A glutamate lies among leucines and isoleucines on the strands of this binding site, beside a loop rich in serine and threonine. The site belongs to the HTH-type transcriptional regulator SutR from Sporomusaceae, and the binder is a nanobody. All structures and changes in binding described here come from computation, and none has been checked by experiment.

Target sequence: MSFGKNVKLARIEKKLSLQELASLSGVSVSMLSKIERGEKTPTIRVAAQIAQGLRLSISYLLNDDFHASVSIVKKNQRKVLYDPVSKIESLIVSPANDVSALKIFQVSLPKSASTGTLPPLNAGGRIYLIVAKGKITVLLDSGIYDLAEGDCILFDANVTHEILNSGDDEAQYFSINDRYGLKLIPPAEFE

Starting nanobody: QVQLVESGGGLVQAGDSLTLSCAASGRISSISKFGWFRQHPGKEREFVASIFWRVPITYYADSVKGRFTISRDDVKNMVYLQMNSLKPEDTAVYYCAAMGRGGILRAPESYDYWGQGTQVTVSS

In silico complex, binder last:
């Protein structure tokens, strides 16, 4: 996938004209147009200027799987984090993104498994847990919360937490880790 | 950095009761769970019971459920195993263990610290 195609997709997603990106990047409209069409390969300096103008990393724009508005991770393409001691399996189910503050994991806990004490996220970070299978118990400073299949808990992730399989079988949950906290748009703007 | 010392083992008759104690010292703040395991002659260590240090959550092996009770005293840094209605099959070396990281509560390999063990012998 060419750098130029990724530049065009990112520019359109951010609703920028070629002239606007030229102004933000310091690269001429003519040069940007040629780069986007694949007629010219930029130098590292020009690529860095374009990335800065888009507020993206060069590595993000060089990604062969880059799509400005759509990214798909197939089930068989998930990255696996496995702990041989606890036998807990964590799958990264969210797409890779250099600028993403949000990660989604699918976690499988064998019977009697505990994550142990997990460290807090950044200040303002939040975690959503949704139970996909079985039962879990979430241990927080504020209390002990038992969750059944289908339940969701949201908590401030600036504290330590621990997740325990409290059921008789394997448990699975999705963890949506928002490291920096999403800002909500006021409801009037959605109507 | 954590030391565990068991005591209270001995020879008893079937039907008797016995209490094992585990004294913990060192960096207890790093420990989240304690467990008792036992090892029969020529066998691998097997799970007996576990307890969370900070919350009232306990687990037991099926073979001891209803007869054994695990408890703790977090002021004295003690973990206890009350063993009632003892059977000859309970004869084993009993080990106290502690887990600082996540793991499987029933699996010995999940525990980071171990005591030296105390012998319990139940005669018929």
């Amino acid at each position: 996938m060419s750098f130029g195609k990724n530049v065009k997709l990112a520019r359109i997603e951010k609703k920028l004209s070629l002239q606007e990106l030229a102004s933000l990047s310091g690269v001429s409209v003519s040069m940007l147009s040629k780069i986007e069409r694949g007629e010219k390969t930029p130098t590292i300096r020009v690529a860095a200027q374009i990335a800065q103008g888009l507020r993206l990393s060069i590595s993000y724009l060089l990604n062969d799987d880059f799509h400005a508005s759509v990214s798909i991770v197939k089930k068989n393409q998930r990255k696996v984090l496995y702990d041989p001691v606890s036998k807990i399996e964590s799958l990264i189910v969210s797409p890779a993104n250099d600028v993403s503050a949000l990660k989604i994991f699918q976690v499988s806990l064998p019977k009697s498994a505990s994550t142990g004490t997990l460290p807090p996220l950044n200040a303002g970070g939040r975690i959503y847990l949704i139970v996909a299978k079985g039962k879990i118990t979430v241990l927080l400073d504020s209390g002990i919360y038992d969750l059944a299949e289908g339940d969701c808990i949201l908590f401030d992730a600036n504290v330590t937490h621990e997740i325990l399989n409290s059921g008789d079988d394997e448990a699975q949950y999705f963890s949506i880790n928002d490291r920096y906290g999403l800002k909500l748009i006021p409801p009037a703007e959605f109507e | 950095q954590v030391q565990l010392v068991e005591s209270g083992g001995g020879l008893v008759q079937a039907g008797d009761s016995l209490t094992l104690s585990c004294a913990a010292s060192g960096r207890i703040s790093s420990i989240s769970k304690f467990g008792w395991f036992r090892q029969h002659p020529g066998k691998e260590r097997e799970f007996v019971a576990s307890i969370f240090w900070r919350v009232p959550i306990t687990y037991y092996a099926d073979s001891v459920k209803g007869r054994f009770t695990i408890s703790r005293d977090d002021v004295k840094n003690m973990v206890y195993l009350q063993m009632n209605s003892l059977k000859p099959e309970d004869t084993a070396v009993y080990y106290c263990a502690a887990m600082g990281r996540g793991g499987i509560l029933r699996a010995p390999e999940s525990y980071d610290y171990w005591g030296q063990g105390t012998q319990v012998t139940v005669s018929s």

Residues are numbered sequentially along each chain, not by an antibody scheme. At the start, the nanobody's Lys33 in CDR1 forms a salt bridge with that glutamate, Glu162. CDR2 covers the target's Leu139, Ile144 and Leu164, while CDR3 hydrogen-bonds to its Ser112 and Ser114. Each variant is made from and compared with the reference, the best design so far.

## Variant 1: Leu105Thr

Leu105Thr, in CDR3, is predicted to impair binding severely. The original leucine shares a main-chain hydrogen bond with the target's Ser112. Threonine is smaller and branches closer to the backbone, which may unsettle the loop, but the variant cannot be placed reliably on the target. The starting design remains the reference.

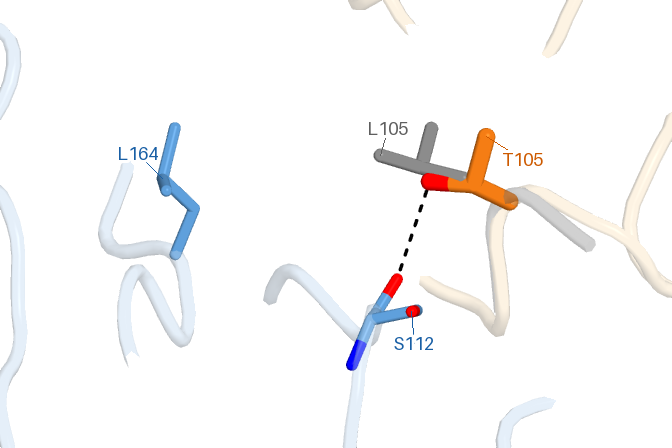
Leu105Thr near Ser112 and Leu164, with the old side chain in gray, the new one in orange and target residues in blue. The close-ups each come from a single predicted structure, whose polar contacts are dashed; the text goes by what most predictions agree on, which may be fewer bonds.

## Variant 2: Met99Ala/Leu105Thr/Ser110Leu

These CDR3 mutations are together predicted to improve binding. Position 99 makes no lasting target contact before or after. Thr105 lies against the target's Ser112 and hydrogen-bonds to it through its backbone, while Leu110 trades serine's bond to the target's Val85 backbone for packing against Val85 and Ser86.

The nanobody also shifts. Its Lys33 and Arg54 lose their salt bridges, Ser32 bonds to the target's Glu162, and Phe52 moves from the target's Leu139 to Ser114. Threonine's effect evidently depends on its companions. All three mutations are carried forward as the new reference.

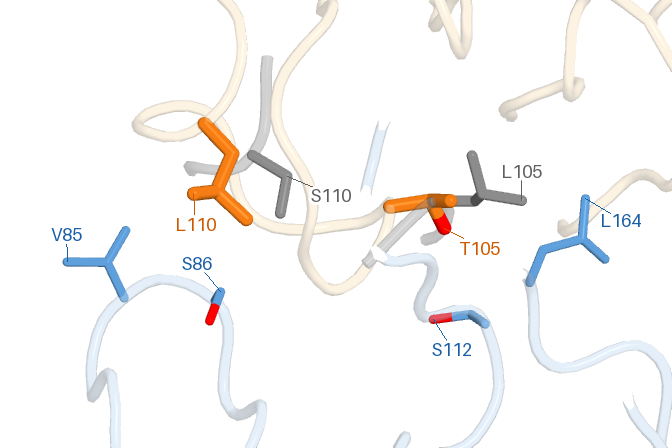
Leu105Thr and Ser110Leu with the target's Val85, Ser86, Ser112 and Leu164.

## Variant 3: Phe52Tyr

Phe52Tyr, in CDR2, is predicted to be harmful. Tyrosine keeps the ring's contacts with the target's Ser114 and Leu164 and adds a hydrogen bond to the Ser112 backbone. However, the nanobody's Thr105 lets go of Ser112, and its Ile57 leaves Ser166. The added hydroxyl may cost more to accommodate than its bond repays.

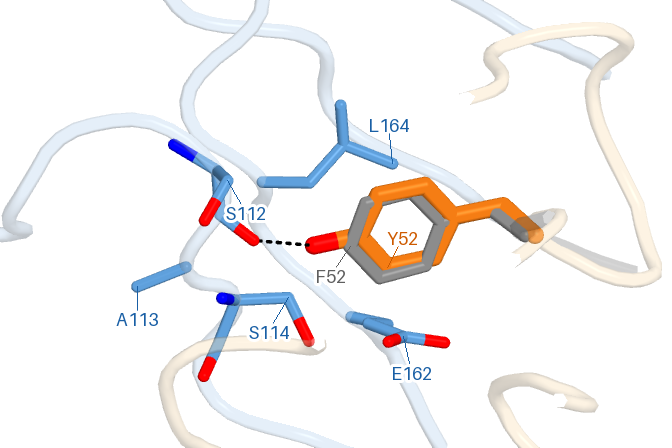
Phe52Tyr beside the target's Ser112, Ser114, Glu162 and Leu164.

## Variant 4: Phe52Met

A large impairment of binding is predicted for Phe52Met. Where the ring rested on the target's Ser114 and Leu164, methionine only grazes Ser114 and Glu162. The nanobody's Arg54, Ile57 and Thr105 lose contacts too, suggesting that a flexible chain cannot replace the broad, rigid face of phenylalanine.

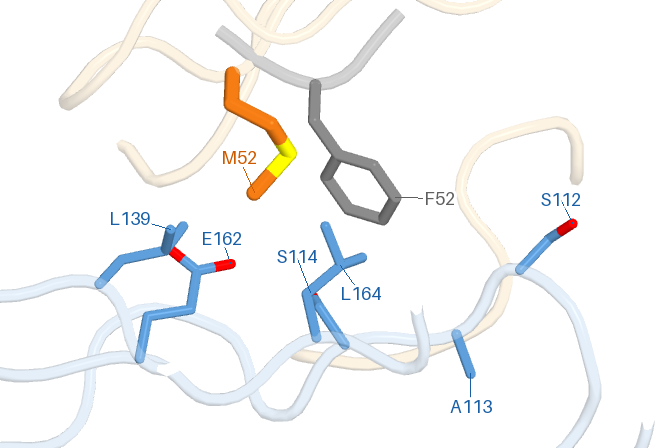
Phe52Met among the target's Ser114, Leu139, Glu162 and Leu164.

## Variant 5: Ile104Leu/Thr105Asn/Glu109Leu

This CDR3 combination is predicted to be strongly deleterious. Leu104 meets the target's Pro110 as isoleucine did, Asn105 still touches and hydrogen-bonds to Ser112, and Leu109 loses only a faint contact with Val85. These small differences do not explain so large a penalty.

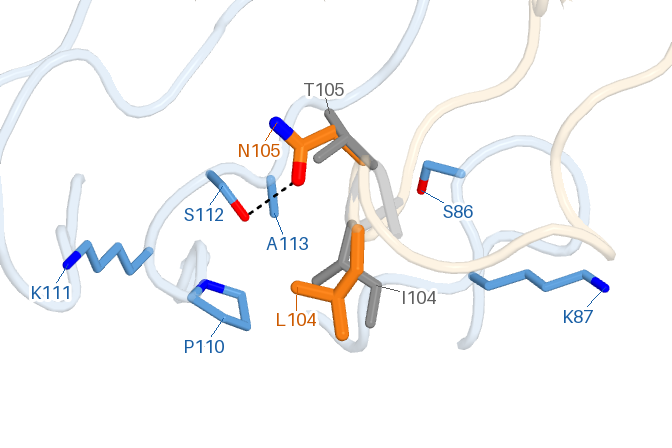
Ile104Leu and Thr105Asn with the target's Ser86, Lys87, Pro110 and Ser112.

## Variant 6: Gly103Tyr

Gly103Tyr is predicted to be very harmful. This CDR3 glycine pairs its backbone with that of the target's Ser114, a close approach that probably leaves no room for an aromatic ring. No dependable arrangement of the complex emerges with tyrosine.

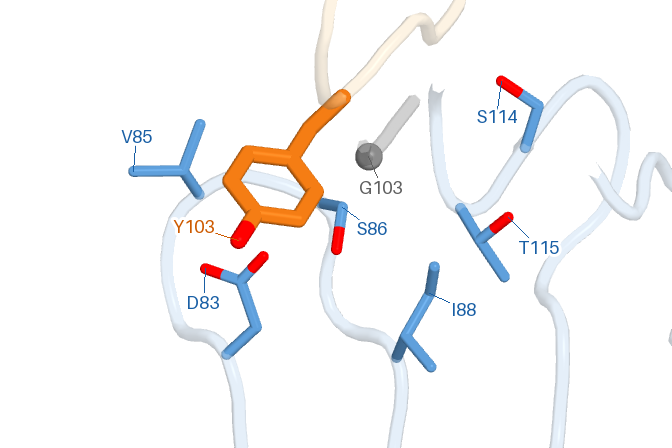
Gly103Tyr near the target's Ser86, Ile88, Ser114 and Thr115.

## Variant 7: Phe52Tyr/Ala107Val/Leu110Ser

Together, these mutations are predicted to impair binding. Tyr52 again bonds to the target's Ser112 backbone, position 107 stays clear of the target, and Ser110 gives up leucine's contacts with Val85 and Ser86. The nanobody's Thr105 gains a main-chain pairing with Ser112. Tyrosine was unfavorable alone and may account for the loss, so the other two mutations cannot be judged here.

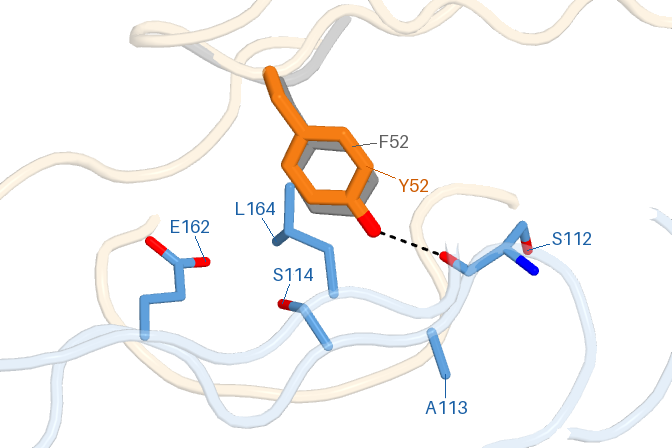
Phe52Tyr with the target's Ser112, Ala113, Ser114 and Leu164.

## Variant 8: Thr105Asn

On its own, Thr105Asn is predicted to impair binding greatly. Threonine nestles against the target's Ser112 and bonds to it through the backbone, whereas asparagine just brushes it. Asn105 kept contact in variant 5, which also fared badly, so the cause may lie in how threonine's branched side chain shapes the loop.

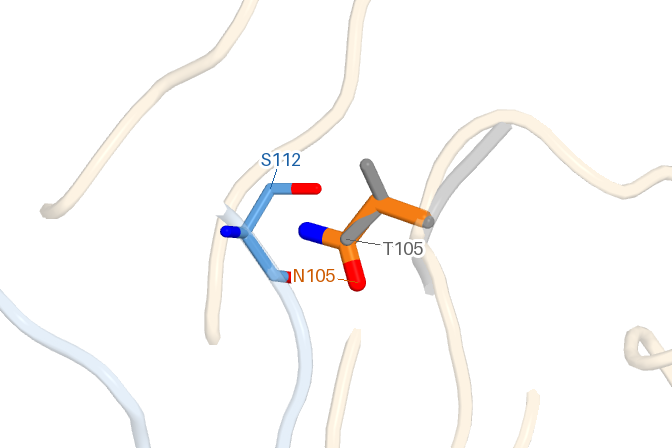
Thr105Asn next to the target's Ser112.

## Variant 9: Ser30Leu/Ile31Arg/Arg101Asn

These mutations in CDR1 and CDR3 are predicted to be neutral overall. Ser30 and Ile31 only skimmed the target's Thr117. Leu30 now makes no lasting contact, but Arg31 hydrogen-bonds to Thr117 and forms salt bridges with Asp141 and Glu162. Position 101 moves from the edge of the target's Thr115 and Gly116 onto Val85.

Elsewhere in the nanobody, Lys33 regains its salt bridge and Thr105 adds bonding to Ser112, while Ser32, Gly100 and Leu110 lose contacts. Gains and losses appear to cancel, and the reference stands.

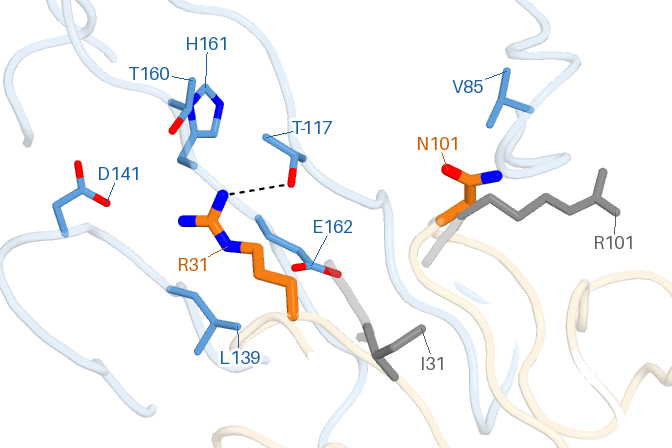
Ile31Arg and Arg101Asn with the target's Val85, Thr117, Asp141 and Glu162, the old binder being laid onto the new pose.

## Variant 10: Leu110Tyr

The prediction for Leu110Tyr is deleterious. The larger ring rests on the target's Lys87 instead of Val85 and Ser86. The nanobody's Arg101 reaches Val85 and Thr105 adds bonding to Ser112, but Gly100 loses its main-chain bond with the target's Thr117. Tyrosine's bulk may reposition CDR3 unfavorably.

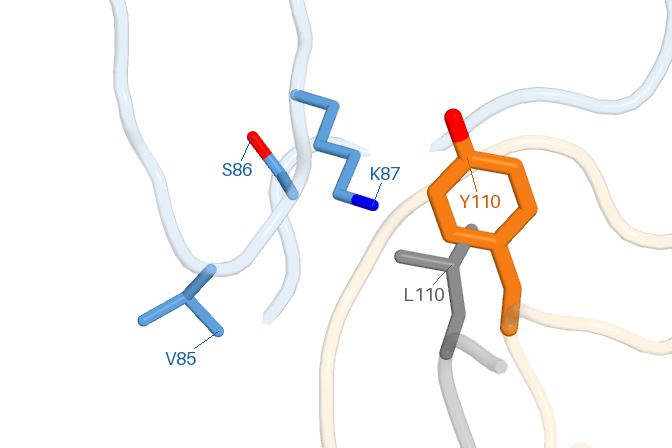
Leu110Tyr beside the target's Val85, Ser86 and Lys87.

## Variant 11: Phe52Val/Tyr59Arg/Arg101His

This set is predicted to be highly deleterious. It removes both CDR2 rings, Phe52 from the target's Ser114 and Leu164 and Tyr59 from Ser112, along with Arg101's light touch on Thr115 and Gly116. Lost aromatic packing is a plausible cause, but the variant's placement is too uncertain to reveal new contacts.

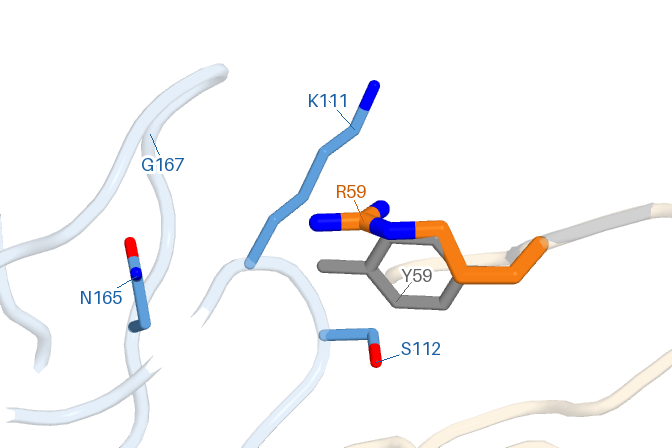
Tyr59Arg near the target's Lys111, Ser112 and Asn165, with the variant laid onto the earlier design's pose.

## Variant 12: Leu110Ser

Restoring serine with Leu110Ser is predicted to be harmless, though no improvement. Leucine's packing on the target's Val85 and Ser86 dwindles to a slight contact with Val85, and the nanobody's Thr105 trades its earlier Ser112 contacts for a main-chain pairing. The reference keeps leucine.

This variant differs from variant 1 only by Met99Ala, yet fares far better. Ala99 therefore appears to be what makes Thr105 acceptable, perhaps by giving CDR3 room to settle.

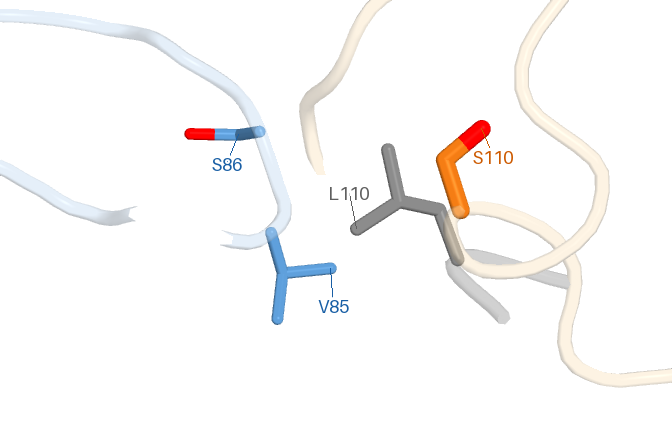
Leu110Ser with the target's Val85 and Ser86.

## Variant 13: Arg54His/Ile57Leu/Leu110Glu

Binding is predicted to be badly impaired by these mutations. In the reference, Arg54 lies along the target's Leu139 and bonds to the Leu140 backbone, Ile57 meets Ser166, and Leu110 covers Val85. Histidine lacks arginine's reach, and glutamate brings charge toward a nonpolar side chain. Either could matter, but the variant yields no trustworthy complex to examine.

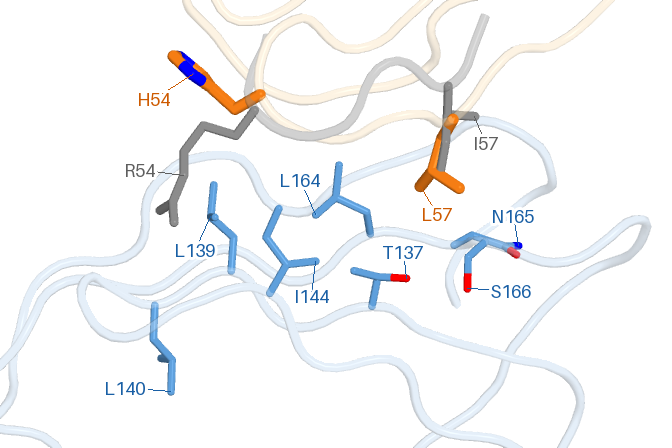
Arg54His and Ile57Leu near the target's Leu139, Leu140, Leu164 and Ser166.

## Variant 14: Tyr59Gly/Gly100Pro/Gly102Ala

This combination is predicted to be markedly harmful. Gly59 loses the ring's contact with the target's Ser112. The nanobody's Gly100 and Gly102 had formed main-chain bonds with the target's Thr117 and Thr115, respectively. Proline, which has no amide hydrogen, keeps only a glancing contact, and Ala102 merely leans on Thr115. The nanobody's Thr105 also loses its bond to Ser112. New contacts from Ser32 and Phe52 apparently cannot compensate, though no single mutation can be blamed.

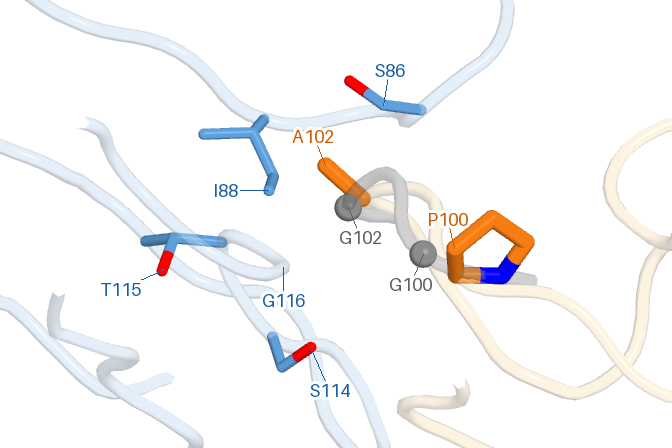
Gly100Pro and Gly102Ala with the target's Ser114, Thr115 and Gly116.

## Variant 15: Gly103Ala

Gly103Ala is predicted to impair binding sharply. Just a methyl group added where the backbone pairs with the target's Ser114 leaves the complex without a reliable model. The position may be extremely tight, or may need backbone angles that only glycine adopts easily.

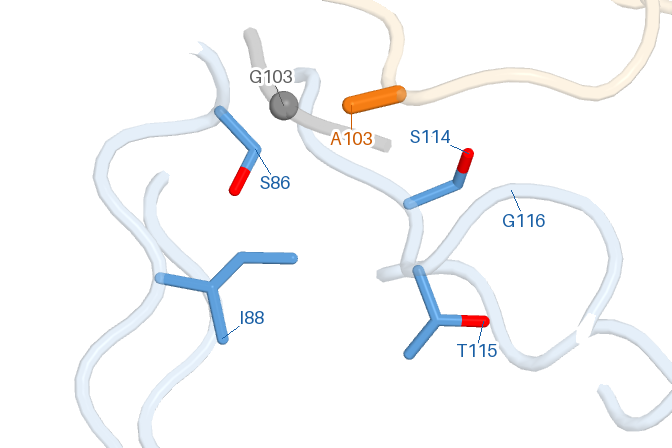
Gly103Ala among the target's Ser86, Ile88, Ser114 and Thr115.

## Variant 16: Ala107Val

Ala107Val, in CDR3, is predicted to be beneficial. Alanine makes no lasting target contact, and valine just reaches the target's Val85. So light a touch hardly explains the gain, and valine may also steady the loop. In variant 7, its effect may have been masked by the accompanying mutations. Val107 is carried forward into the new reference.

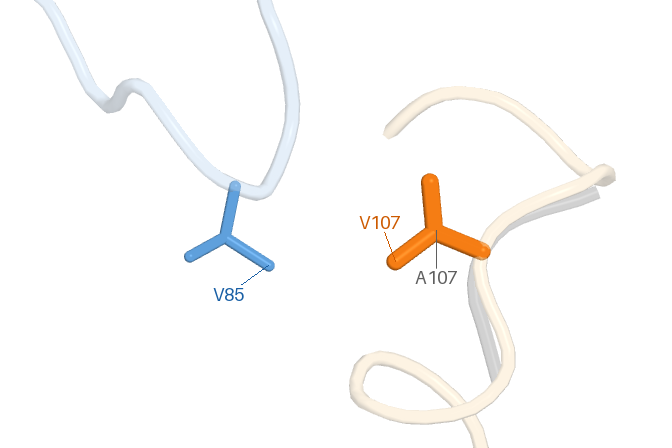
Ala107Val next to the target's Val85.

## Variant 17: Gly103Arg

Gly103Arg is predicted to be severely deleterious. Glycine's main-chain bond to the target's Ser114 gives way to a complex that cannot be modelled with confidence. Small, aromatic and charged replacements all fare alike, which suggests that the position needs the absence of a side chain.

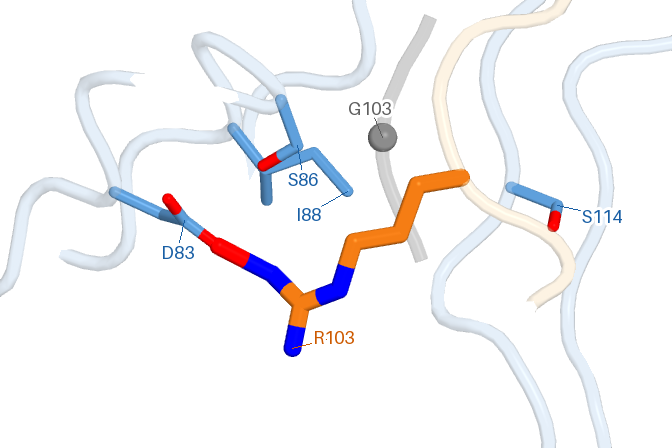
Gly103Arg near the target's Asp83, Ser86, Ile88 and Ser114.

## The resulting design

The best design is variant 16, which differs from the start by Met99Ala/Leu105Thr/Ala107Val/Ser110Leu. It is predicted to bind far better than the starting nanobody, with moderate confidence in the modelled interface.

Final sequence: QVQLVESGGGLVQAGDSLTLSCAASGRISSISKFGWFRQHPGKEREFVASIFWRVPITYYADSVKGRFTISRDDVKNMVYLQMNSLKPEDTAVYYCAAAGRGGITRVPELYDYWGQGTQVTVSS

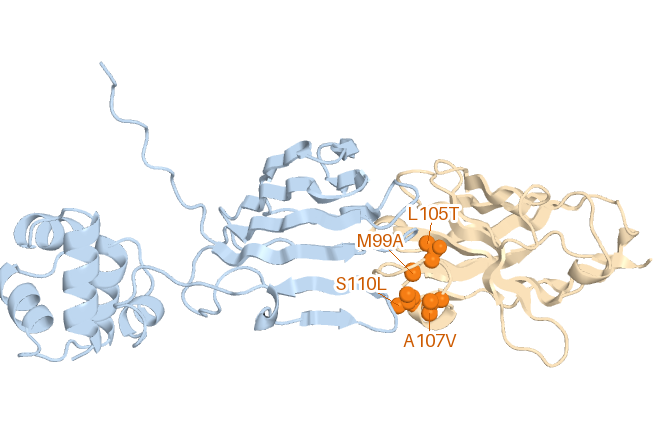
The whole final complex, with the target in pale blue, the nanobody in pale orange and the side chains that differ from the start as orange spheres.

## What the target asks of a binder

The predictions favor a CDR3 that lies backbone to backbone with the target's loops. The nanobody's Gly100 pairs with Thr117, Gly103 with Ser114, and Ile104 with Ser86, while the Ile104 side chain contacts the target's Lys87, Pro110 and Ala113. Thr105 is favored against the target's Ser112, provided alanine replaces methionine at nanobody position 99. Near the target's Val85, valine is preferred to alanine at 107, and leucine or serine serves at 110.

In CDR2, the favored design sets Phe52 over the target's Ser114 and Leu164, and Tyr59 against Lys111 and Ser112. Its Arg54, Val55 and Ile57 cover the target's Leu139, Ile144 and Ser166, though only position 52 in this loop is tested singly. A hydrogen bond from the nanobody's Ser32 appears sufficient for the target's Glu162, since the variant with added salt bridges there brings no predicted gain.

The predictions argue against a side chain at nanobody position 103, asparagine at 105, tyrosine or methionine at 52, and tyrosine at 110. They favor a close fit to the target's backbone over added polar contacts that disturb it.